What makes a better nanobody against WbuC, a cupin fold metalloprotein from Pseudomonadota

The target here is WbuC, a cupin fold metalloprotein (cupin domain-containing protein) from Pseudomonadota, and the binder is a nanobody. Both are numbered sequentially along the chains shown.

Target sequence: MRVIEASELAELSARAAQLPRRRLNLNLHGEPADPVQRMVIAFEPDTYIRAHRHPAQFETFILLQGRCSLLTFAEDGAVERRIELADDATRVVEIPAGTWHSLVSGAPGTQVVEVKPGPYQPTTEADFAAWAPPEGHAAAAACRDWIRGCRIGERFNFQG

Starting binder sequence: QVQLQESGGGLVQAGGSLRLSCAASGRTSDIKTMGWFRQAPGKEREFVAAIILKSGMTNYADSVKGRFTISRDNAKNTVYLQMNSLKPEDTAVYYCAAAVGGYDVRERDYWGQGTQVTVSS

Computed backbone of the complex, before any changes:
Amino acid sequence: MRVIEASELAELSARAAQLPRRRLNLNLHGEPADPVQRMVIAFEPDTYIRAHRHPAQFETFILLQGRCSLLTFAEDGAVERRIELADDATRVVEIPAGTWHSLVSGAPGTQVVEVKPGPYQPTTEADFAAWAPPEGHAAAAACRDWIRGCRIGERFNFQG
Amino acid sequence: QVQLQESGGGLVQAGGSLRLSCAASGRTSDIKTMGWFRQAPGKEREFVAAIILKSGMTNYADSVKGRFTISRDNAKNTVYLQMNSLKPEDTAVYYCAAAVGGYDVRERDYWGQGTQVTVSS
Repeated sequence: MRVIEASELAELSARAAQLPRRRLNLNLHGEPADPVQRMVIAFEPDTYIRAHRHPAQFETFILLQGRCSLLTFAEDGAVERRIELADDATRVVEIPAGTWHSLVSGAPGTQVVEVKPGPYQPTTEADFAAWAPPEGHAAAAACRDWIRGCRIGERFNFQG
Repeated sequence: QVQLQESGGGLVQAGGSLRLSCAASGRTSDIKTMGWFRQAPGKEREFVAAIILKSGMTNYADSVKGRFTISRDNAKNTVYLQMNSLKPEDTAVYYCAAAVGGYDVRERDYWGQGTQVTVSS
């Protein structure tokens, strides 16, 4: 049995805020081979999560604290859905395998639980959205800011 | 913080071999995955190879499969890239990368400074 204390979650967020990517996972599964991948993801409002998909894995997101937005995209990058996760609103969302998606934090110290089938499958370049800048690209902050404010039907204009 | 130091780059003729090393120091117990990227002049940095430190699970870019092998020595906090059958197209600066929170080095938190590999025809 593993118990995650409130102090461990507080440390996860404090640590995430000190990392270059402004995010940190706490894995509950012991091995990449585990048939169920489950983790707490701590991430910050300035974290950039590149739009991506998992071809064979659904993902369940459960808001643990804070608030964030989950976005899904059409193949061409148009926003299809925008789901706001917050204490007084939606707390749980599940996306099917192959869904193009991203997340953006709306509050410092935001944490979600992610569950997906295992074993671990590496994300290939084909499974990152071609219209989304890579992490570390000069356009990444602009893309994150666009993800925060975008509406259904809009596209990000990346020329990289 | 984590620091990554590459070594082993150099000049080699086509068909030759090199072995790159990347030593991690600092807060290394948090590192789950290490790997290699490369950047040729005028091109974007591209993934080469990765290894999950605990399990030894590896993955490779299609362009290097069968020619490059990534390995680890966890006691030394070091990963290696054995590069065989080198081609002029392999000429690039090779960067070590480390991911703290996950298994995918494309979601890395730290980079090394890079080491030049030049393959002459």

The structures and binding effects below are all computed; however plausible they look, nothing here was measured.

The first candidate carried a single edit, Y103M, in CDR3 of the starting design, which served as the first reference. Y103 packed against the target's H29, P32 and Y120, hydrogen-bonded to H29, and made a backbone hydrogen bond to Y120. Y103M was predicted to leave the binder's hold on the target much looser than the reference's. The model could not place M103 with any confidence. Methionine is greasy and flexible, with neither the ring nor the hydroxyl of tyrosine, which probably explains the loss. The reference stayed as it was.

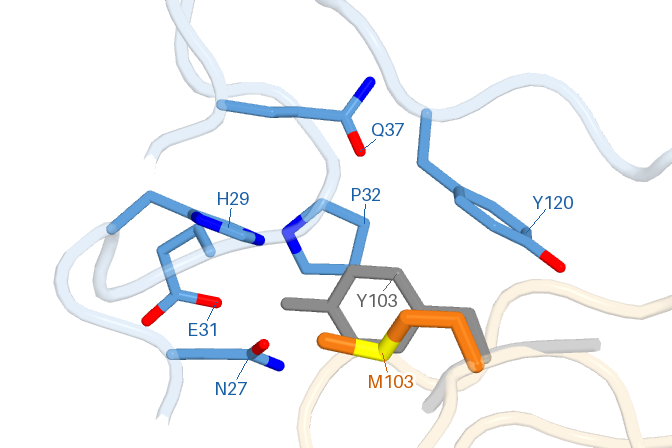
Close-up of Y103M with the target's N27, H29, E31, P32, Q37 and Y120; the old side chain is gray, the new one orange and the target's residues blue. Throughout, dashed lines are the polar contacts of just the one model drawn; the text goes by what most predictions agree on, which may be fewer bonds.

Next came K32F, in CDR1, again on the starting design. K32 sat at the edge of the interface, with only a glancing contact to the target's N27. For this binder, K32F was predicted to be binding-neutral. F32 grazed N27 just as lightly, and although the binder's D109 now packed on the target's P20, that made no visible difference. A side chain that does so little probably has little to lose. The edit was not carried forward.

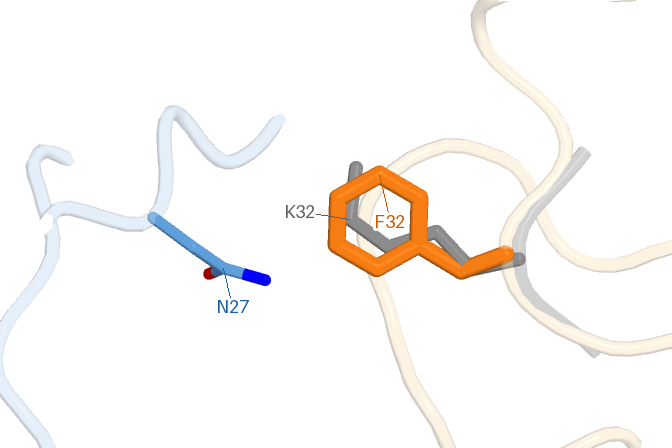
Close-up of K32F with the target's N27.

The next candidate moved to CDR2 with M57V. In the reference, M57 packed on the target's Y120. The M57V variant was a drop: it was predicted to bind the target worse, by a clear but not drastic margin. V57 had no reliable position in the model. Valine is also hydrophobic but shorter, so it was likely less able to cover the ring of Y120. M57 stayed.

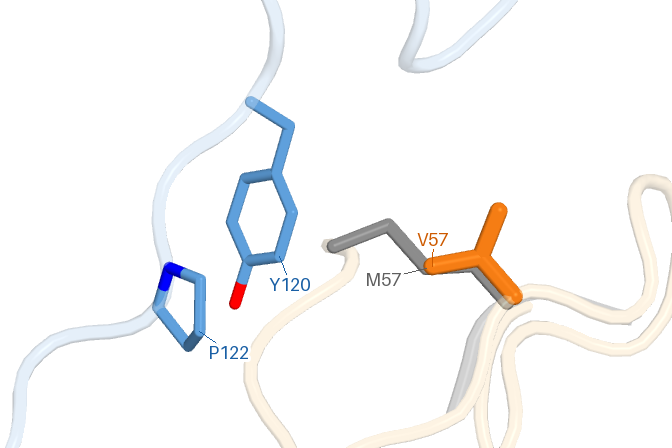
Close-up of M57V with the target's Y120 and P122.

E107D followed, in CDR3. E107 formed a salt bridge with the target's R21, packed on it, and made a backbone hydrogen bond to it as well. I'd call E107D a loser for binding the target in this setting, again by a plain predicted margin. The charge was kept, but the model had no trustworthy placement for D107. Aspartate is one carbon shorter, so reach is a reasonable suspect, at least with the neighbours this loop had at the time. The reference was still the starting design.

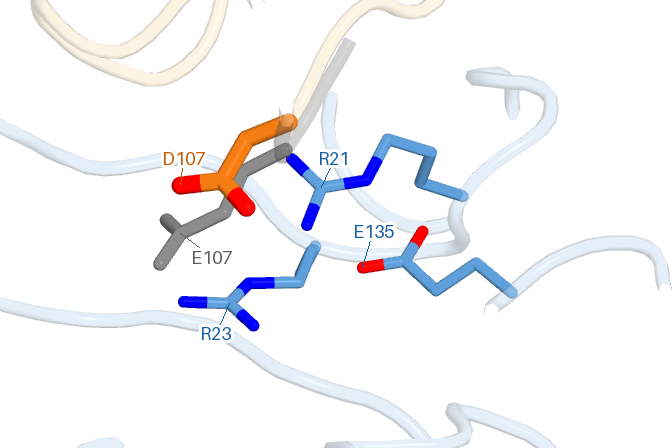
Close-up of E107D with the target's R21, R23 and E135.

The neighbouring position was edited next: R106Y. The side chain of R106 had hydrogen-bonded to the backbone of the target's T123. Owing to R106Y, the complex was predicted to strengthen, by a plain margin. Y106 packed on T123, T124 and F128 and hydrogen-bonded to E125. An aromatic ring suits a patch containing a phenylalanine, which is the likely reason. It even came with a cost, since E107 no longer formed its salt bridge with R21, though it still touched that residue. R106Y was kept, and the design carrying it became the new reference.

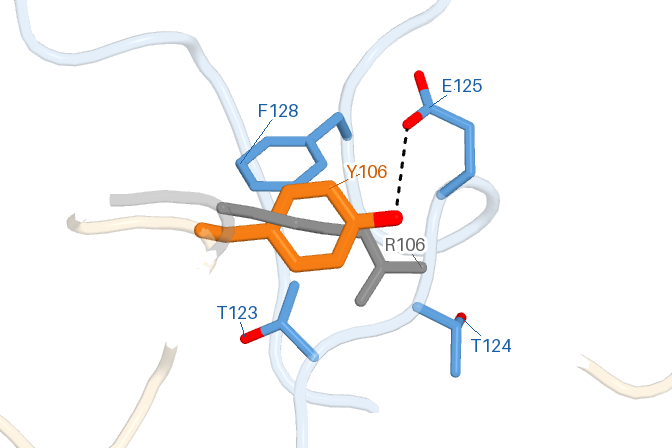
Close-up of R106Y with the target's T123, T124, E125 and F128.

On top of R106Y, one candidate made three CDR3 edits together, G101Y/Y103H/D104Q. G101 only brushed the target's L24, N25 and N27. Y103 packed on H29, E31, P32 and Y120, while D104 packed on Y120 and T123 and hydrogen-bonded to both. The triple edit was predicted to leave the binder's hold far looser than the reference's. None of the three new side chains had a dependable position. Swapping a glycine for a bulky residue while altering two well-connected neighbours plausibly upset the loop, but this candidate can't say which edit did the harm. All three were dropped.

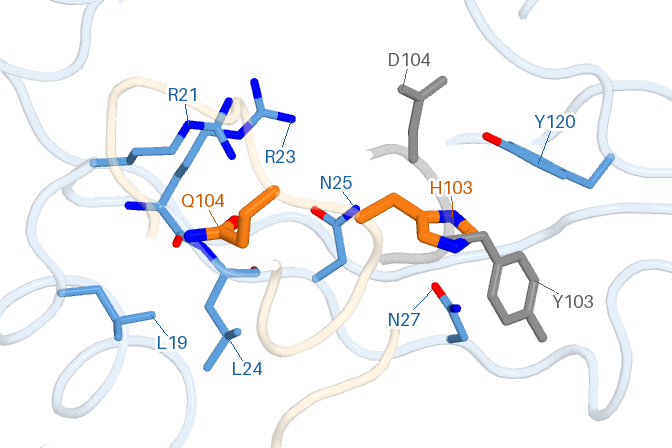
Close-up of Y103H and D104Q, with the variant laid onto the earlier design's pose, and the target's L19, R21, R23, L24, N25, N27 and Y120.

G101Q then tested that glycine position alone, on the same reference, where G101 had just those light contacts with L24, N25 and N27. For this binder, G101Q was predicted to hinder binding, and badly. The model gave no firm placement for Q101. Glycine has no side chain, so the simplest inference is that there was no room here for a larger one. G101 was retained.

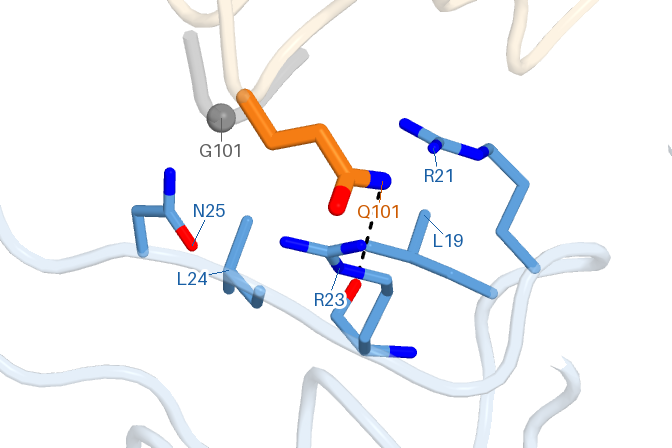
Close-up of G101Q with the target's L19, R21, R23, L24 and N25.

D30Y went back to CDR1, where D30 formed a salt bridge with the target's R15. The D30Y variant was a drop, predicted to bind the target much worse. Y30 did pack on R15, so contact as such was not missing. What had gone was the negative charge opposite an arginine, and that probably mattered more, particularly with the binder's own positively charged R27 close to the same R15. D30 stayed in the reference.

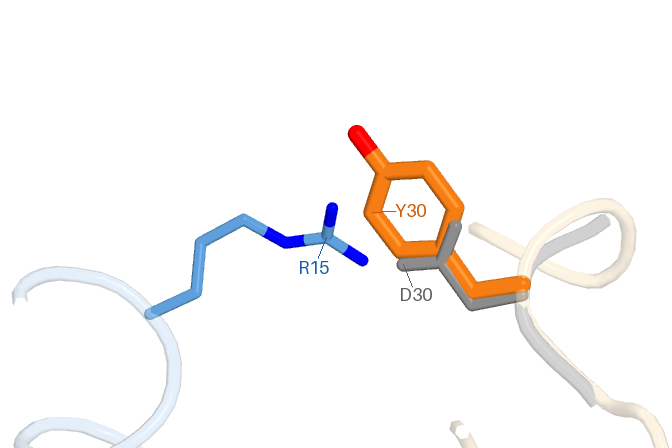
Close-up of D30Y with the target's R15.

R108A came next, in CDR3, on the reference with R106Y. R108 made only slight contact with the target's R21 and E135. I'd call R108A a winner for binding the target, with a large predicted gain. A108 still grazed R21, and D109 now packed on P20, but these contacts are too modest to account for the size of the effect. One possible contribution is that removing a positive charge near R21 eased some repulsion. R108A was carried forward, so the reference now held R106Y and R108A.

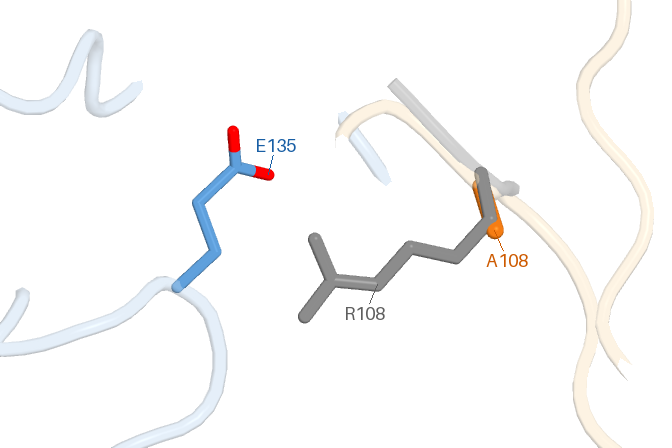
Close-up of R108A with the target's E135.

Position 32 was then revisited with K32Y. As before, K32 did little more than brush N27 on the target. Owing to K32Y, the complex was predicted to be neither stronger nor weaker. Y32 touched N27 just as lightly, so the larger aromatic side chain apparently found nothing new to hold on to. The reference was unchanged.

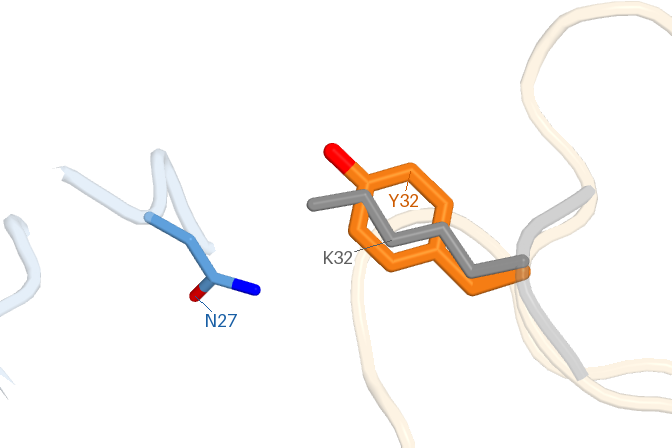
Close-up of K32Y with the target's N27.

At the far end of CDR3, the next candidate carried Y110L. Y110 packed on the target's L19 and P20. Y110L was predicted to leave the binder's hold looser than the reference's, by a plain margin. L110 kept no lasting contact with the target, and D109 lost its packing on P20, while V100 picked up packing on L24. Leucine is hydrophobic too, so the flat ring of tyrosine was probably what suited the L19 and P20 surface. Y110 stayed.

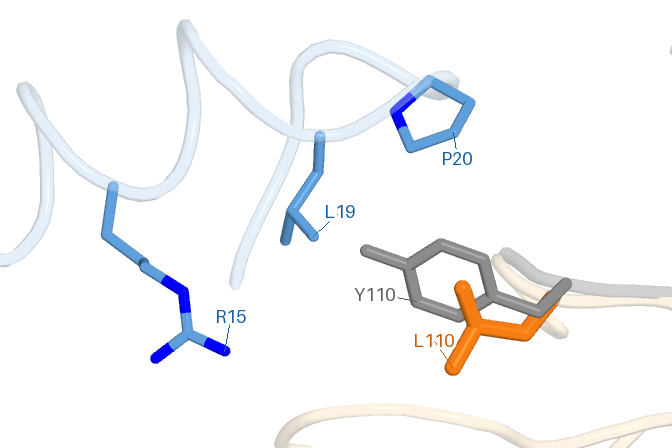
Close-up of Y110L with the target's R15, L19 and P20.

Y106P put a different residue at the position already changed once. Y106 packed on the target's T123, T124 and F128. For this binder, Y106P was predicted to hinder binding severely. P106 held no stable contact with the target. Y103 also lost its packing on H29, and D104 its packing on T123, even as E107 and D109 both formed salt bridges with R21. Proline lacks an aromatic ring and stiffens the backbone, and either could be behind the loss. Y106 was kept.

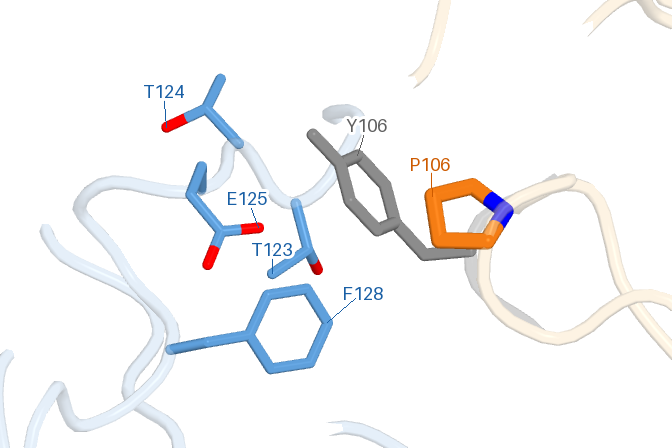
Close-up of Y106P with the target's T123, T124, E125 and F128.

K32I tried a branched aliphatic side chain where K32 lightly touched the target's N27. The K32I variant brought no gain and no loss in predicted binding. I32 brushed N27 in the same way, and the only other change was that D109 stopped packing on P20. This position again looked too peripheral to matter much. The reference still carried R106Y and R108A.

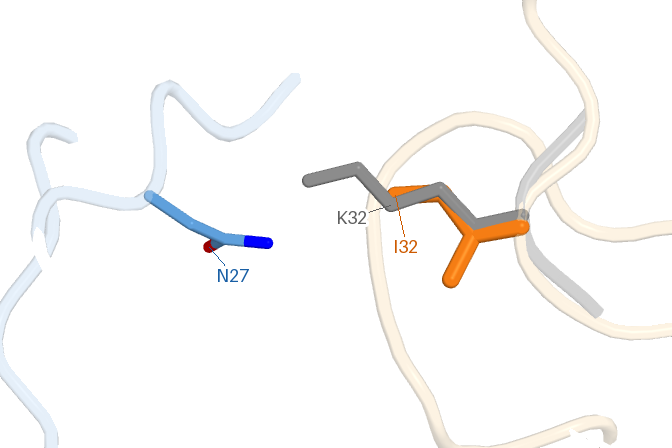
Close-up of K32I with the target's N27.

Another candidate combined three edits, D30E/V105P/E107D. D30 formed the salt bridge with the target's R15, V105 had no steady contact with the target, and E107 packed on R21 and made a backbone hydrogen bond to it. I'd call D30E/V105P/E107D a winner for binding the target, by a plain predicted margin. E30 kept the salt bridge with R15, P105 lightly touched Y120, and D107 kept the contacts of E107 while adding a salt bridge with R21, despite sitting near the like-charged E135. The restored charge pairing may have helped, but the three edits were not separated, so none can take the credit. E107D alone had looked harmful in the starting design, which suggests that its effect depends on the surrounding loop. All three were carried forward, joining R106Y and R108A.

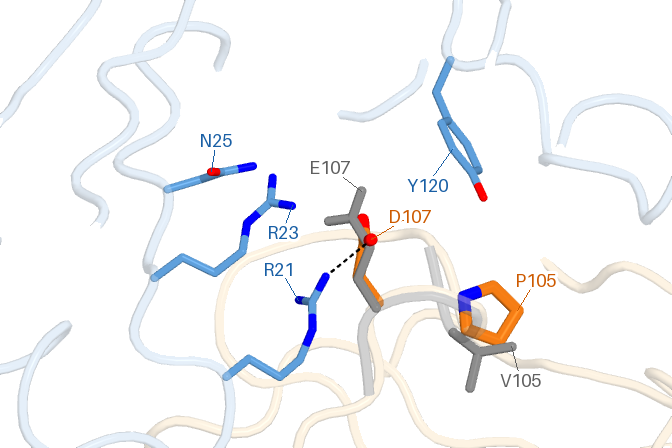
Close-up of E107D and V105P with the target's R21, R23, N25 and Y120.

On that reference came R27E/Y103N/Y110F. R27 packed on the target's R15 despite the like charge, Y103 packed on H29, E31, P32 and Y120, and Y110 packed on L19 and P20. Owing to R27E/Y103N/Y110F, the complex was predicted to weaken greatly, and the binder shifted on the target. E27 gained a salt bridge with R15, N103 hydrogen-bonded to the backbone of R23 and N25 and packed on L24, and F110 packed on P20 only. Meanwhile I52 and M57 came away from Y120, and N59 from P122. The new polar contacts apparently did not make up for the lost packing, though the blame can't be divided among the three edits. None was kept.

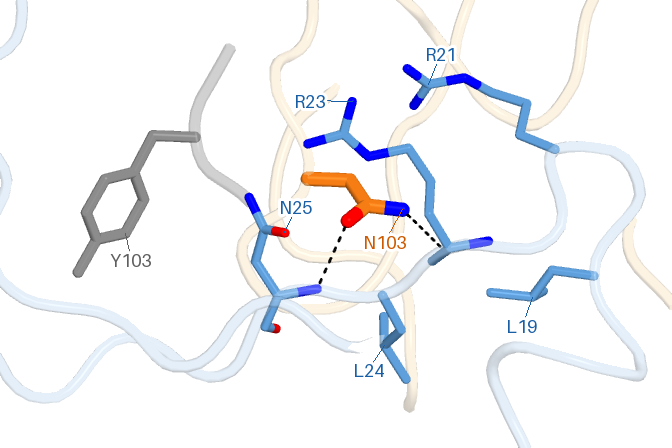
Close-up of Y103N, with the old binder laid onto the new pose, and the target's L19, R21, R23, L24 and N25.

The last candidate, Y106F, removed only the hydroxyl from Y106, which packed on the target's T123, T124 and F128 and hydrogen-bonded to E125. Y106F was predicted to leave the binder's hold as it was. F106 packed on T123, T124, E125 and F128, and the backbone of the binder's F47 formed a hydrogen bond to E125. The ring therefore seems to count for more here than the hydroxyl. With no gain, the reference kept Y106.

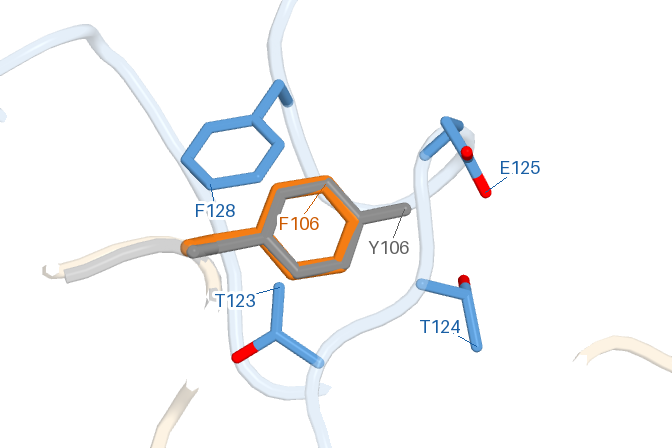
Close-up of Y106F with the target's T123, T124, E125 and F128.

The best design overall was thus the starting nanobody with D30E, V105P, R106Y, E107D and R108A, and it was predicted to bind far better than the start.

Final binder sequence: QVQLQESGGGLVQAGGSLRLSCAASGRTSEIKTMGWFRQAPGKEREFVAAIILKSGMTNYADSVKGRFTISRDNAKNTVYLQMNSLKPEDTAVYYCAAAVGGYDPYDADYWGQGTQVTVSS

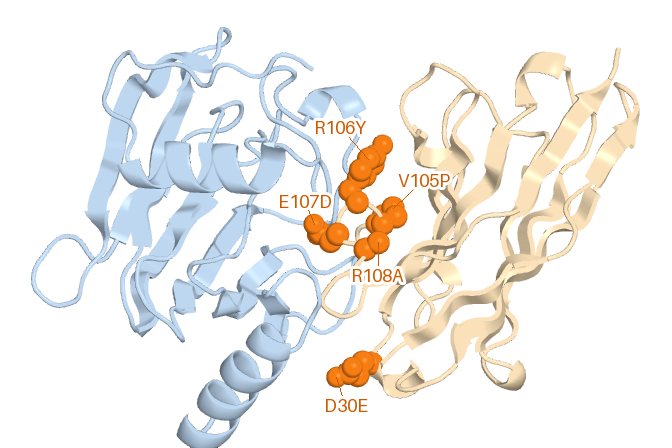
The whole final complex, with the target pale blue, the binder pale orange, and the side chains that differ from the start shown as orange spheres.

As for what this target wants from a binder, the predictions favor a CDR3 that does most of the work, with CDR1 and CDR2 supporting it. Keep tyrosine at 103, where it packs among H29, E31, P32 and Y120; methionine alone was strongly disfavored, and histidine and asparagine appeared only in combinations that failed. Put an aromatic residue at 106, against T123, T124 and F128: tyrosine and phenylalanine looked equivalent, and proline was poor. Tyrosine at 110 suits L19 and P20 better than leucine does, while phenylalanine there was never tested alone.

Charge matters at the two arginines. R15 wants an acid at 30, and aspartate and glutamate both made the salt bridge, though whether glutamate is the better one was not isolated. R21 wants an acid at 107, but the choice between glutamate and aspartate seems to depend on the rest of the loop. At 108, small and neutral beat arginine by a wide margin, for reasons the contacts only partly explain.

Leave 101 as glycine, since glutamine alone was badly disfavored, and keep methionine rather than valine at 57 for its packing on Y120. Position 32 tolerated everything tried, so it is a poor place to look for gains. Above all, avoid bulk at 101, loss of the acid at 30, and loss of the aromatic rings at 103 and 106.